# Mutating an antibody against a TonB C-terminal domain

The target is a bacterial protein containing a TonB C-terminal domain, and the sequence used here may be just one domain of it. The binding site centres on a stretch of strand and loop near the start of the chain, flanked by neighbouring strands and one face of a helix.

Target sequence: MQKVEGPRGNANVAVESQRGGKVGNAAAVVQRMRAGFRNCYQKGLNENPDAQGSVRLTIEVGPGGEVRNVTAVPSGTLPPSVVACVQARARAAQFDPPEGGSAAIVVPVTFVKQ

The binder is an antibody Fv with a heavy and a light chain, each numbered sequentially.

Starting design: VH: QVQLKESGPGLVAPSQSLSITCTVSGFSLTEYVVNWVRQPPGKGLEWLGMILTDGYESYNSALKSRLSISKDNSKSQVFLKMNSLHTDDTARYYCARRHNFVLDYWGQGTTLTVSS VL: DIQMTQSPASLSASVGETVTITCRASGNIYNNLAWYQQKQGKSPQLLVYYASNLADGVPSRFSGSGSGTQYSLKINSLQPEDFGSYYCQHYVESPRTFGGGTKLEIK

This is the structural model for those sequences.
Amino acid sequence: MQKVEGPRGNANVAVESQRGGKVGNAAAVVQRMRAGFRNCYQKGLNENPDAQGSVRLTIEVGPGGEVRNVTAVPSGTLPPSVVACVQARARAAQFDPPEGGSAAIVVPVTFVKQ
Amino acid sequence: QVQLKESGPGLVAPSQSLSITCTVSGFSLTEYVVNWVRQPPGKGLEWLGMILTDGYESYNSALKSRLSISKDNSKSQVFLKMNSLHTDDTARYYCARRHNFVLDYWGQGTTLTVSS
Amino acid sequence: DIQMTQSPASLSASVGETVTITCRASGNIYNNLAWYQQKQGKSPQLLVYYASNLADGVPSRFSGSGSGTQYSLKINSLQPEDFGSYYCQHYVESPRTFGGGTKLEIK
Repeated sequence: MQKVEGPRGNANVAVESQRGGKVGNAAAVVQRMRAGFRNCYQKGLNENPDAQGSVRLTIEVGPGGEVRNVTAVPSGTLPPSVVACVQARARAAQFDPPEGGSAAIVVPVTFVKQ
Repeated sequence: QVQLKESGPGLVAPSQSLSITCTVSGFSLTEYVVNWVRQPPGKGLEWLGMILTDGYESYNSALKSRLSISKDNSKSQVFLKMNSLHTDDTARYYCARRHNFVLDYWGQGTTLTVSS
Repeated sequence: DIQMTQSPASLSASVGETVTITCRASGNIYNNLAWYQQKQGKSPQLLVYYASNLADGVPSRFSGSGSGTQYSLKINSLQPEDFGSYYCQHYVESPRTFGGGTKLEIK
């Protein structure tokens, strides 16, 4: 992990709920995205050093585990570029196929300065 | 100041239902999730469930057939209902606020005794 | 569901000693672990979040560590107010289960 100049940011993530079918590797995939989400936030801190808040992601997963849609709802003072960056990284994820053919995975992403 | 306070019936007979109210102040139920946790006498903490800000309910797998959590955002109240009570349900029942995934403020708890 | 196995179940120690309490998760929890302290007759209080970060106001004699499935809480130089029960909880996903607890008693 590379250190950056200025305020250092961190991201905390968890699977808040799985709606519809169960996805067996949901926690693993979500946790693997954590570093990318932190990098999104770090870029936002370079624009606005006081940026903080959260993004609630709803990740819609299709029958093959592919991400079909990501809804991102921000709170706090995050620049729109952070929200877009987080959303794009979640869109690129691949999950195990959900039981029953579809799932929605709700992932709160909370950003904190260190 | 953030506060949570549980109130319930105290003593209930087996097979009846429990209803406990958590009244909160100092924060909004539209922004923060409240969790329910119980503790039988002399035993550890058991997570019961939570209701998310959008109304989605999540429960302890072993108890979910008997549990119901609801809330009234405008009254700042969260409700726990448990059906078909057993003597094993005797415990202290807590509500707690979740912030950044962890339970940062807890109520004092209310004791339920299930006894004939 | 991820289960938390906490050990020891009880522990006797003297003021001034150092103790360590452990939690093992049945699957990777990616440092999504909290520690709570419960003094006799009182509600639990948060001590540690994200495995190693102290909550506000928690004395520096407390420290959390671990990764993957194995986590520890260490208490250096025990004080009289540290006696009570300690619980870990994971929050990587639901249900957010607690460990069985460790009762720390005065020797």

Every structure and effect described here comes from computer prediction, not measurement. Each step mutates the parent sequence, meaning the best design so far, and is compared with it.

## Step 1: light arginine 96 to glutamate

Q: Light Arg96 hydrogen-bonds to the backbone of target Val15. What happens to binding with glutamate there?

A: Predicted binding drops sharply. The antibody adopts a different pose, with Glu96 forming a salt bridge to target Arg89. Glutamate cannot donate the original hydrogen bond, and its charge probably sits badly near target Glu16. Arg96 stays.

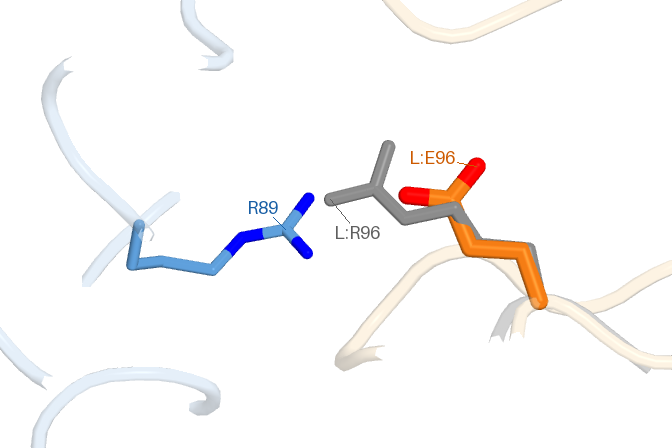
Light arginine 96 to glutamate near target Arg89, with the old binder laid onto the new pose, the old side chain gray, the new one orange and target residues blue. In every panel, a dashed line is a polar contact in that particular model; the text follows the consensus of the predictions, so the two can differ.

## Step 2: heavy phenylalanine 101 to leucine, light tyrosine 50 to threonine

Q: Heavy Phe101 rests against target Asn12, Val13, Ala14 and Pro108, while light Tyr50 lies against target Arg34 and hydrogen-bonds to it. What's the verdict on this pair?

A: Unfavourable, with weaker predicted binding. Leu101 keeps only Pro108, and Thr50 leaves Arg34 and just grazes Asn12. The smaller side chains seem unable to cover what the rings did, though either mutation could be responsible. Neither is kept.

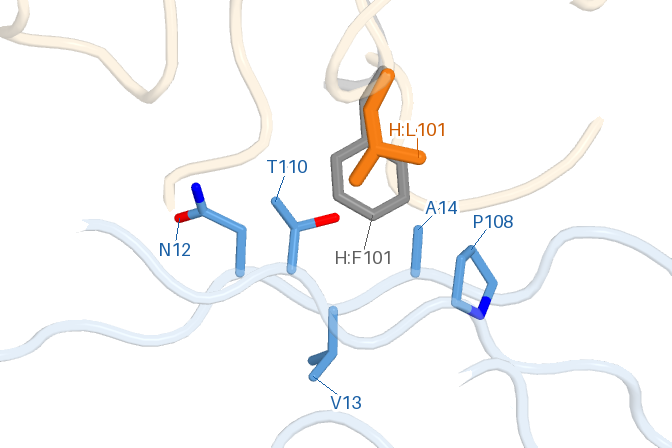
Heavy phenylalanine 101 to leucine, with target Asn12, Val13, Ala14, Pro108 and Thr110.

## Step 3: heavy aspartate 54 to tyrosine, heavy arginine 98 to lysine

Q: Heavy Asp54 forms a salt bridge with target Arg19, and heavy Arg98 forms one with target Glu16. Could you tell me whether this variant loses or gains affinity?

A: It gains predicted affinity and becomes the parent sequence. Tyr54 hydrogen-bonds to target Glu16 and Ser17 and packs against Glu16, Arg56 and Val106, while Lys98 keeps the salt bridge. Heavy Phe101 picks up target Thr110, and light Arg96 loses its bond to Val15. This step alone cannot say which mutation helps.

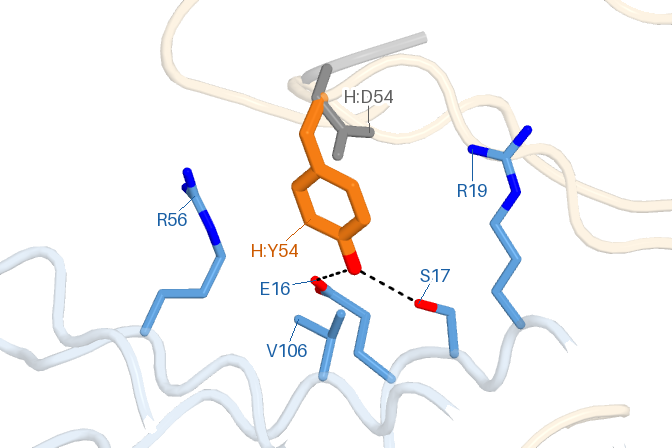
Heavy aspartate 54 to tyrosine, with target Glu16, Ser17, Arg19, Arg56 and Val106.

## Step 4: heavy asparagine 100 to proline

Q: Heavy Asn100, in CDR-H3, sits against target Thr110. Does proline leave binding better or worse?

A: Far worse in the prediction, which no longer settles on a reliable pose. Proline restricts the backbone and removes its amide hydrogen, so it may distort the loop carrying Lys98 and Phe101. Asn100 stays.

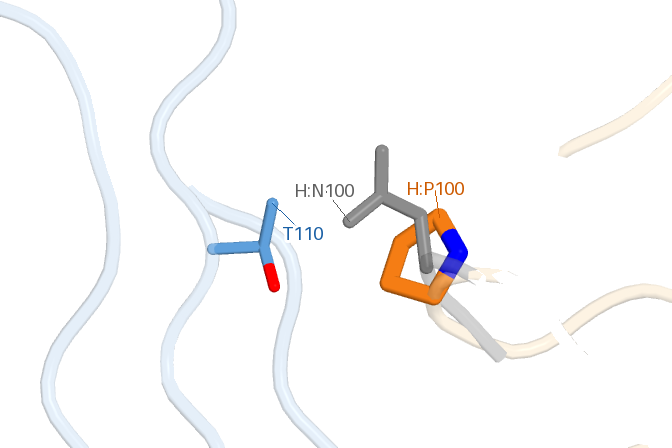
Heavy asparagine 100 to proline, with target Thr110.

## Step 5: light serine 94 to glutamine

Q: Light Ser94 only brushes target Val15 and Glu16. What happens to binding with glutamine?

A: It is expected to stay put. The longer Gln94 packs against Glu16, but that contact apparently adds little. The parent sequence is unchanged.

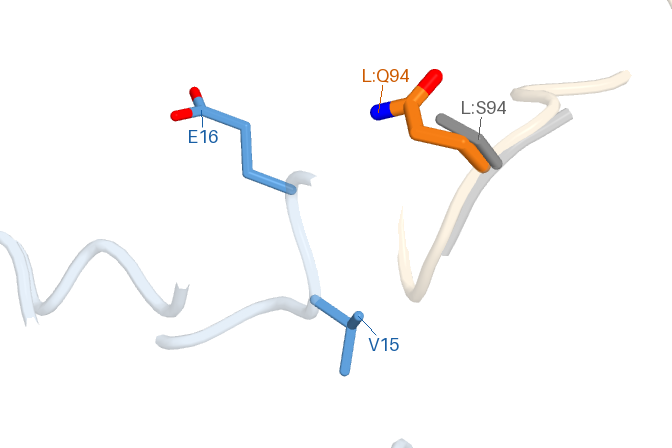
Light serine 94 to glutamine, with target Val15 and Glu16.

## Step 6: heavy asparagine 100 to histidine

Q: Back at heavy Asn100, which touches target Thr110, what's the verdict on histidine?

A: Neutral, with predicted binding about the same. His100 also touches Thr110, and light Ser94 gains a hydrogen bond to the backbone of target Glu16. Together with the proline result, this suggests that backbone shape matters more here than the exact side chain. Asn100 stays.

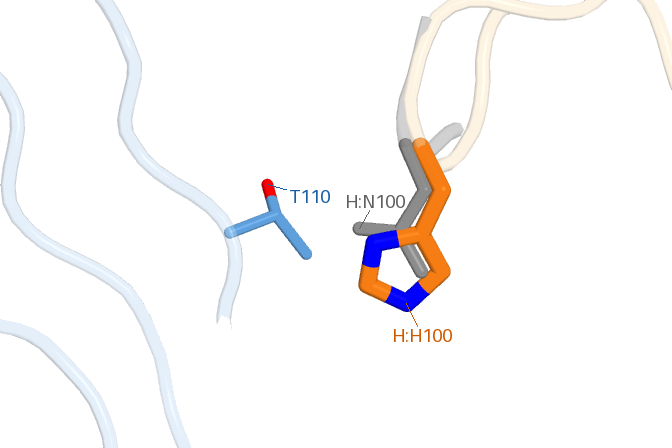
Heavy asparagine 100 to histidine, with target Thr110.

## Step 7: heavy tyrosine 54 to aspartate

Q: Heavy Tyr54 contacts target Glu16, Ser17, Arg56 and Val106. Does restoring aspartate lose or gain affinity?

A: Predicted affinity rises, and this becomes the parent sequence. Asp54 forms salt bridges with target Arg19 and Arg56, so matching their charge seems worth more than the ring's packing. Heavy Tyr56 regains a hydrogen bond to the backbone of target Gln18, and light Ser94 bonds to that of Glu16.

The design now differs from the start only at heavy Lys98, which therefore earns the credit for step 3. Arginine also pairs with Glu16, so the contacts don't explain lysine's advantage.

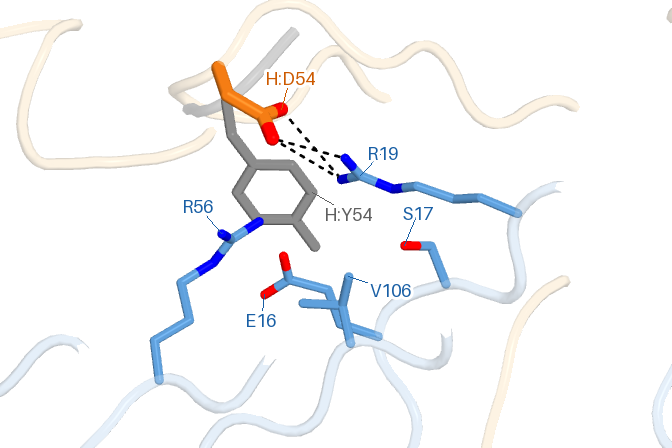
Heavy tyrosine 54 to aspartate, with target Glu16, Ser17, Arg19, Arg56 and Val106.

## Step 8: heavy valine 33 to isoleucine, heavy threonine 53 to lysine

Q: Neither heavy Val33 nor heavy Thr53 makes steady contact with the target. Tell me, is binding better or worse with these mutations?

A: Neither; modelled binding looks about equal. Ile33 just reaches target Glu16, Lys53 finds no lasting partner, and heavy Asp54 loses its salt bridge to target Arg56. Both positions appear peripheral, and the mutations are dropped.

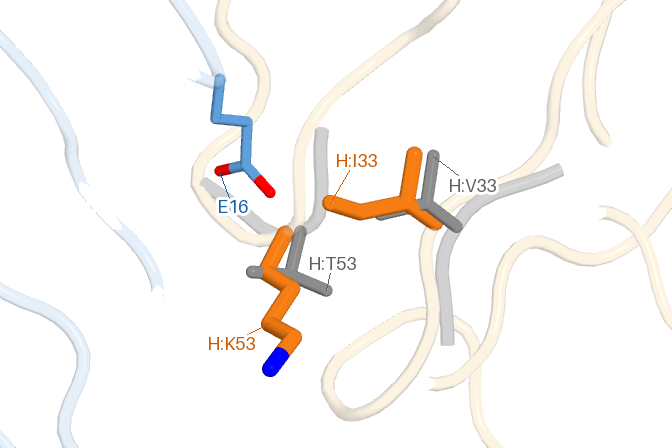
Heavy valine 33 to isoleucine and threonine 53 to lysine, with target Glu16.

## Step 9: heavy leucine 52 to glutamate

Q: Heavy Leu52 packs against target Glu16. What happens to binding in the glutamate variant?

A: It likely goes up, by the prediction, and Glu52 joins the parent sequence. It still packs against Glu16, hydrogen-bonds to target Ser17 and forms salt bridges with Arg19 and Arg56. Those arginines probably outweigh the repulsion from Glu16.

Elsewhere, heavy Met50, light Tyr50 and light Glu93 gain packing against target Glu16, Arg34 and Val15 respectively, while light Ser94 loses its hydrogen bond.

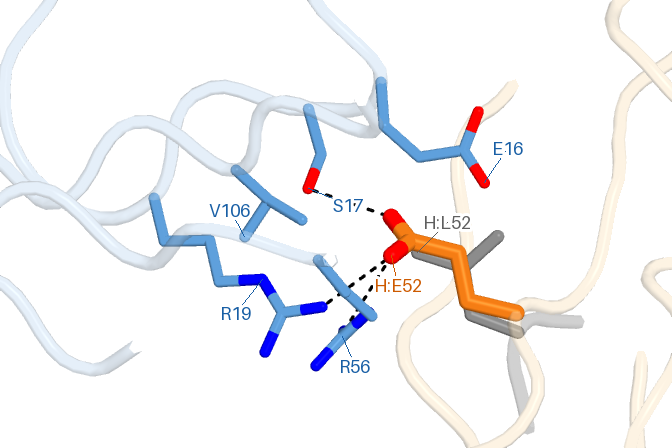
Heavy leucine 52 to glutamate, with target Glu16, Ser17, Arg19, Arg56 and Val106.

## Step 10: heavy glutamate 52 to leucine, heavy serine 58 to alanine

Q: Heavy Glu52 engages target Glu16, Ser17, Arg19 and Arg56, while heavy Ser58 skims Ser17. What's the verdict on replacing both?

A: Unfavourable: computed binding weakens. Leu52 touches only Glu16, Ala58 has no steady contact, and the packing gained in step 9 disappears. Undoing that step probably explains the decline, though Ala58 is not tested alone. The parent sequence stands.

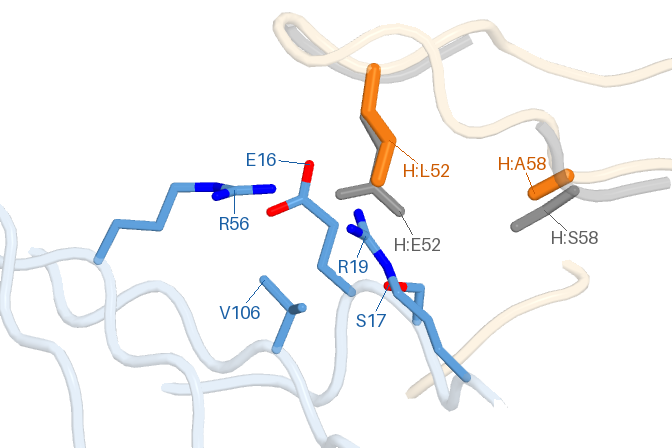
Heavy glutamate 52 to leucine and serine 58 to alanine, with target Glu16, Ser17, Arg19, Arg56 and Val106.

## Step 11: heavy glutamate 52 to glutamine

Q: Heavy Glu52 lies between target Glu16 and the positive Arg19 and Arg56. Could you tell me whether its neutral counterpart loses or gains affinity?

A: It loses predicted affinity. Gln52 still packs against Glu16 and hydrogen-bonds to Ser17, Arg19 and Arg56, but the salt bridges are gone, as is light Arg96's bond to target Val15. With the shape so similar, the charge itself appears to matter. Glu52 stays.

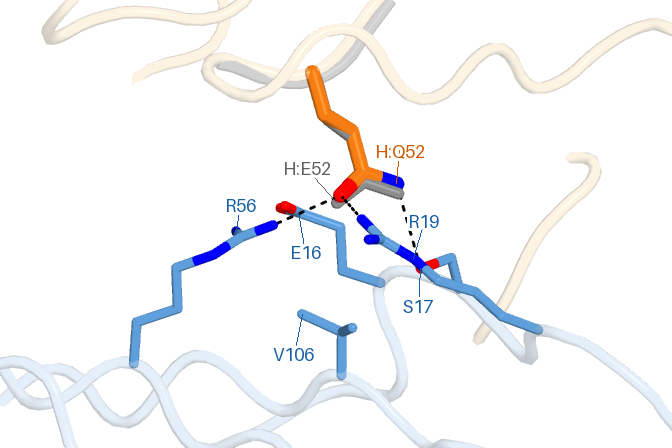
Heavy glutamate 52 to glutamine, with target Glu16, Ser17, Arg19, Arg56 and Val106.

## Step 12: heavy tyrosine 56 to phenylalanine, light tyrosine 30 to valine

Q: Heavy Tyr56 lies against target Ser17 and Arg19 and hydrogen-bonds to the Gln18 backbone. Light Tyr30 rests on target Ala28 and Gln31 in the helix. Do these mutations leave binding better or worse?

A: Worse, according to the prediction. Phe56 keeps the packing but has no hydroxyl for the hydrogen bond, and Val30 reaches only Gln31. Either loss could be the cause, and both tyrosines stay.

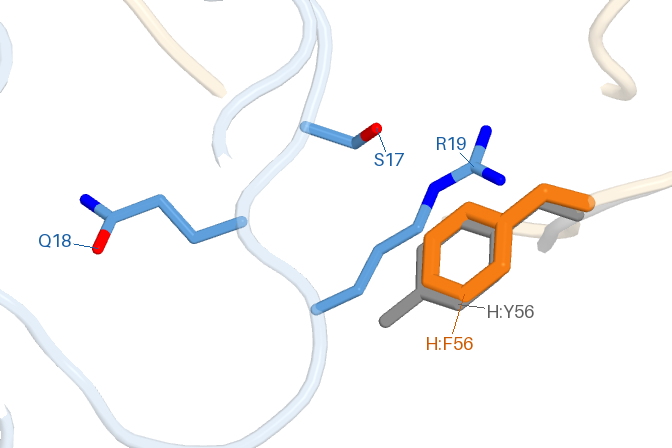
Heavy tyrosine 56 to phenylalanine, with target Ser17, Gln18 and Arg19.

## Step 13: light tyrosine 91 to aspartate, light glutamate 93 to arginine

Q: Light Tyr91 grazes target Ala14, and light Glu93 packs against target Val15. What happens to binding when both change?

A: It is predicted to fall steeply. Asp91 still grazes Ala14, while Arg93 loosens from Val15. Light Tyr30 loses target Ala28, and light Asn32 gains a bond to the backbone of target Val13. These modest shifts hardly explain so large a drop, though the altered charges may unsettle CDR-L3. Neither mutation is kept.

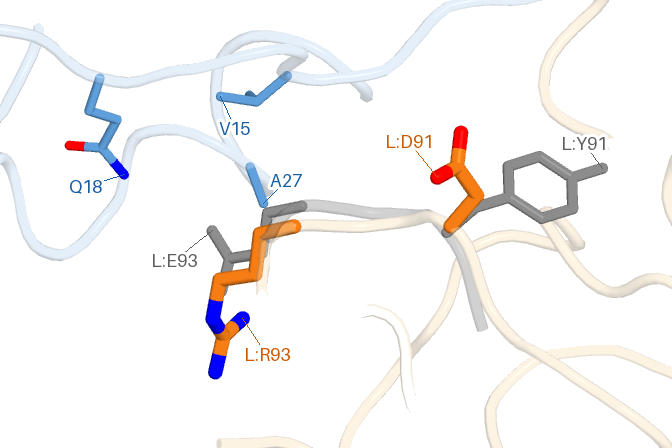
Light tyrosine 91 to aspartate and glutamate 93 to arginine, with target Val15, Gln18 and Ala27.

## Step 14: heavy tyrosine 56 to aspartate

Q: Heavy Tyr56 contacts target Ser17, Gln18 and Arg19. What's the verdict on aspartate?

A: Very unfavourable, with much weaker predicted binding. Asp56 forms salt bridges with target Arg19 and Arg56, but the ring's contacts vanish and heavy Glu52 loses Ser17 and Arg19. Another acid probably competes for arginines that already have partners. Tyr56 stays.

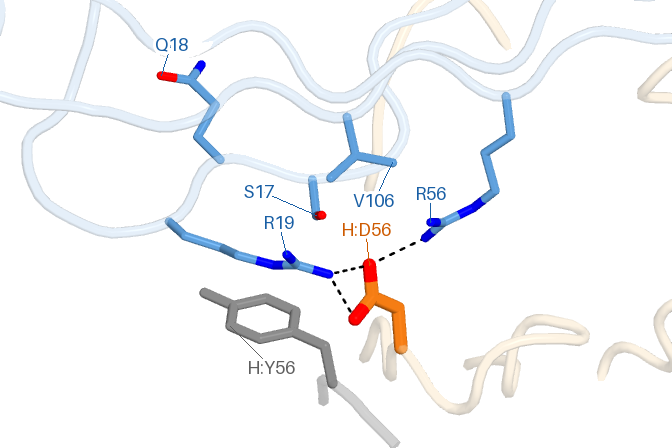
Heavy tyrosine 56 to aspartate, with target Ser17, Gln18, Arg19, Arg56 and Val106.

## Step 15: heavy tyrosine 56 to serine, light asparagine 32 to serine

Q: Heavy Tyr56 covers target Ser17 to Arg19, and light Asn32 brushes target Val13, Ala14 and Gln31. Does this variant lose or gain affinity?

A: It loses a great deal of predicted affinity and is dropped. Ser56 scarcely reaches Arg19, and Ser32 brushes only Val13 and Gln31. Heavy Glu52 again loses its salt bridge to Arg19, hinting that the ring helps position that arginine, although Ser32 may share the blame.

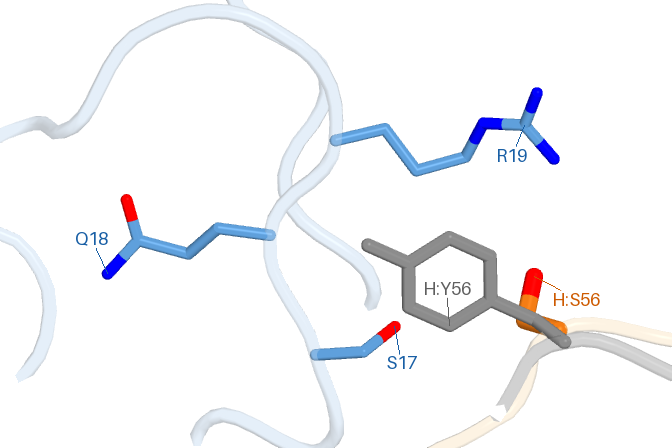
Heavy tyrosine 56 to serine, with target Ser17, Gln18 and Arg19.

## Step 16: heavy aspartate 54 to glycine, light tyrosine 91 to phenylalanine

Q: Heavy Asp54 pairs with target Arg19 and Arg56, and light Tyr91 lightly touches target Ala14. Tell me, is binding better or worse after these mutations?

A: Modelled binding is far worse. Gly54 only grazes Arg56, while Phe91 touches Ala14 much as before. Heavy Glu52 loses its salt bridge to Arg19, and heavy Phe101 and light Tyr50 lose some packing. The missing acid is the likelier cause, but this step does not isolate it. The parent sequence stands.

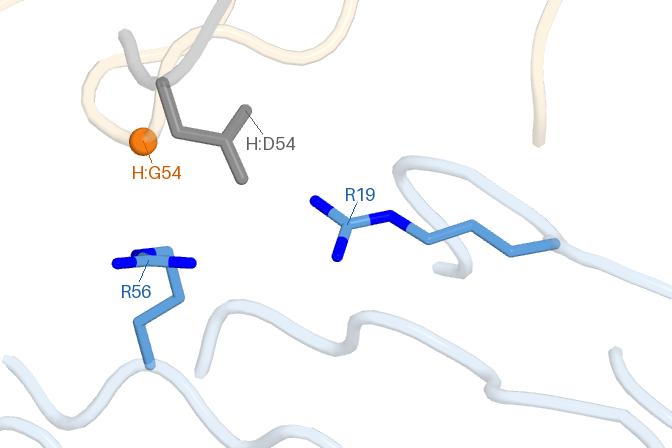
Heavy aspartate 54 to glycine, with target Arg19 and Arg56.

## Step 17: light tyrosine 30 to leucine

Q: Light Tyr30 sits against target Ala28 and Gln31. What happens to binding with leucine?

A: Predicted binding goes down sharply, even though Leu30 keeps those contacts and adds target Ala27. Heavy Tyr56 and light Val92 lose their hydrogen bonds to the target backbone, and heavy Phe101 loses target Thr110. The flat ring may seat the whole antibody in a way that branched leucine cannot. Tyr30 stays.

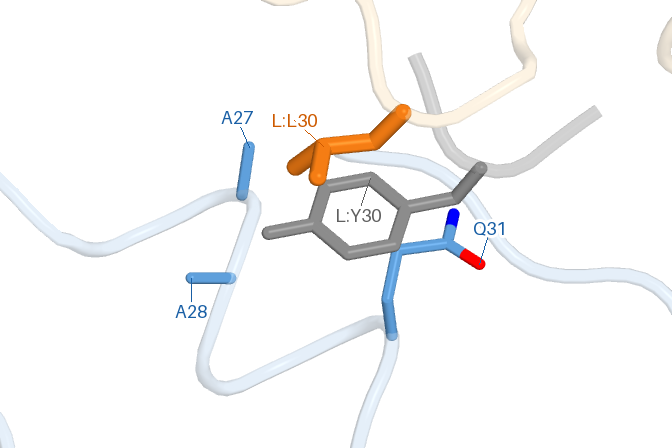
Light tyrosine 30 to leucine, with target Ala27, Ala28 and Gln31.

## The final design

The best design is the one from step 9, carrying heavy leucine 52 to glutamate and heavy arginine 98 to lysine. Its interface is confidently modelled, and it is predicted to bind far better than the starting antibody.

Final design: VH: QVQLKESGPGLVAPSQSLSITCTVSGFSLTEYVVNWVRQPPGKGLEWLGMIETDGYESYNSALKSRLSISKDNSKSQVFLKMNSLHTDDTARYYCARKHNFVLDYWGQGTTLTVSS VL: DIQMTQSPASLSASVGETVTITCRASGNIYNNLAWYQQKQGKSPQLLVYYASNLADGVPSRFSGSGSGTQYSLKINSLQPEDFGSYYCQHYVESPRTFGGGTKLEIK

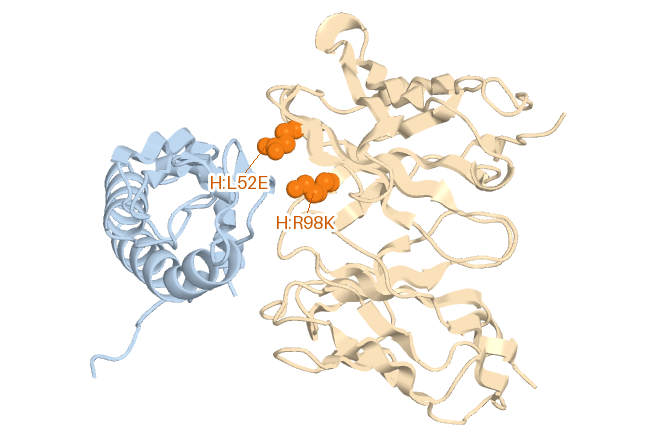
The whole final complex, with the target pale blue, the binder pale orange and side chains that differ from the start as orange spheres.

## What this target wants

The predictions favour well-placed complementary charges. Target Arg19 and Arg56 call for acids at heavy 52 and 54, where glutamate and aspartate outdo the neutral replacements tried. Target Glu16 pairs with lysine at heavy 98 and, in the final model, with light Arg96, which joins light Val92 in hydrogen-bonding to the backbone of target Val15.

Around those charges, the models favour aromatic rings. Heavy Tyr56 covers target Ser17 to Arg19, and light Tyr30 rests on the helix. Heavy Phe101, against target Asn12 to Ala14, Pro108 and Thr110, and light Tyr50, against target Arg34, also look worth keeping, though they are only tested together.

The predictions argue against an acid at light 96 or heavy 56, proline at heavy 100, smaller residues in place of those rings, and the combination of light Asp91 and Arg93. They tolerate the mutations tried at heavy 33 and 53 and light 94, as well as histidine at heavy 100, but show no gain from them.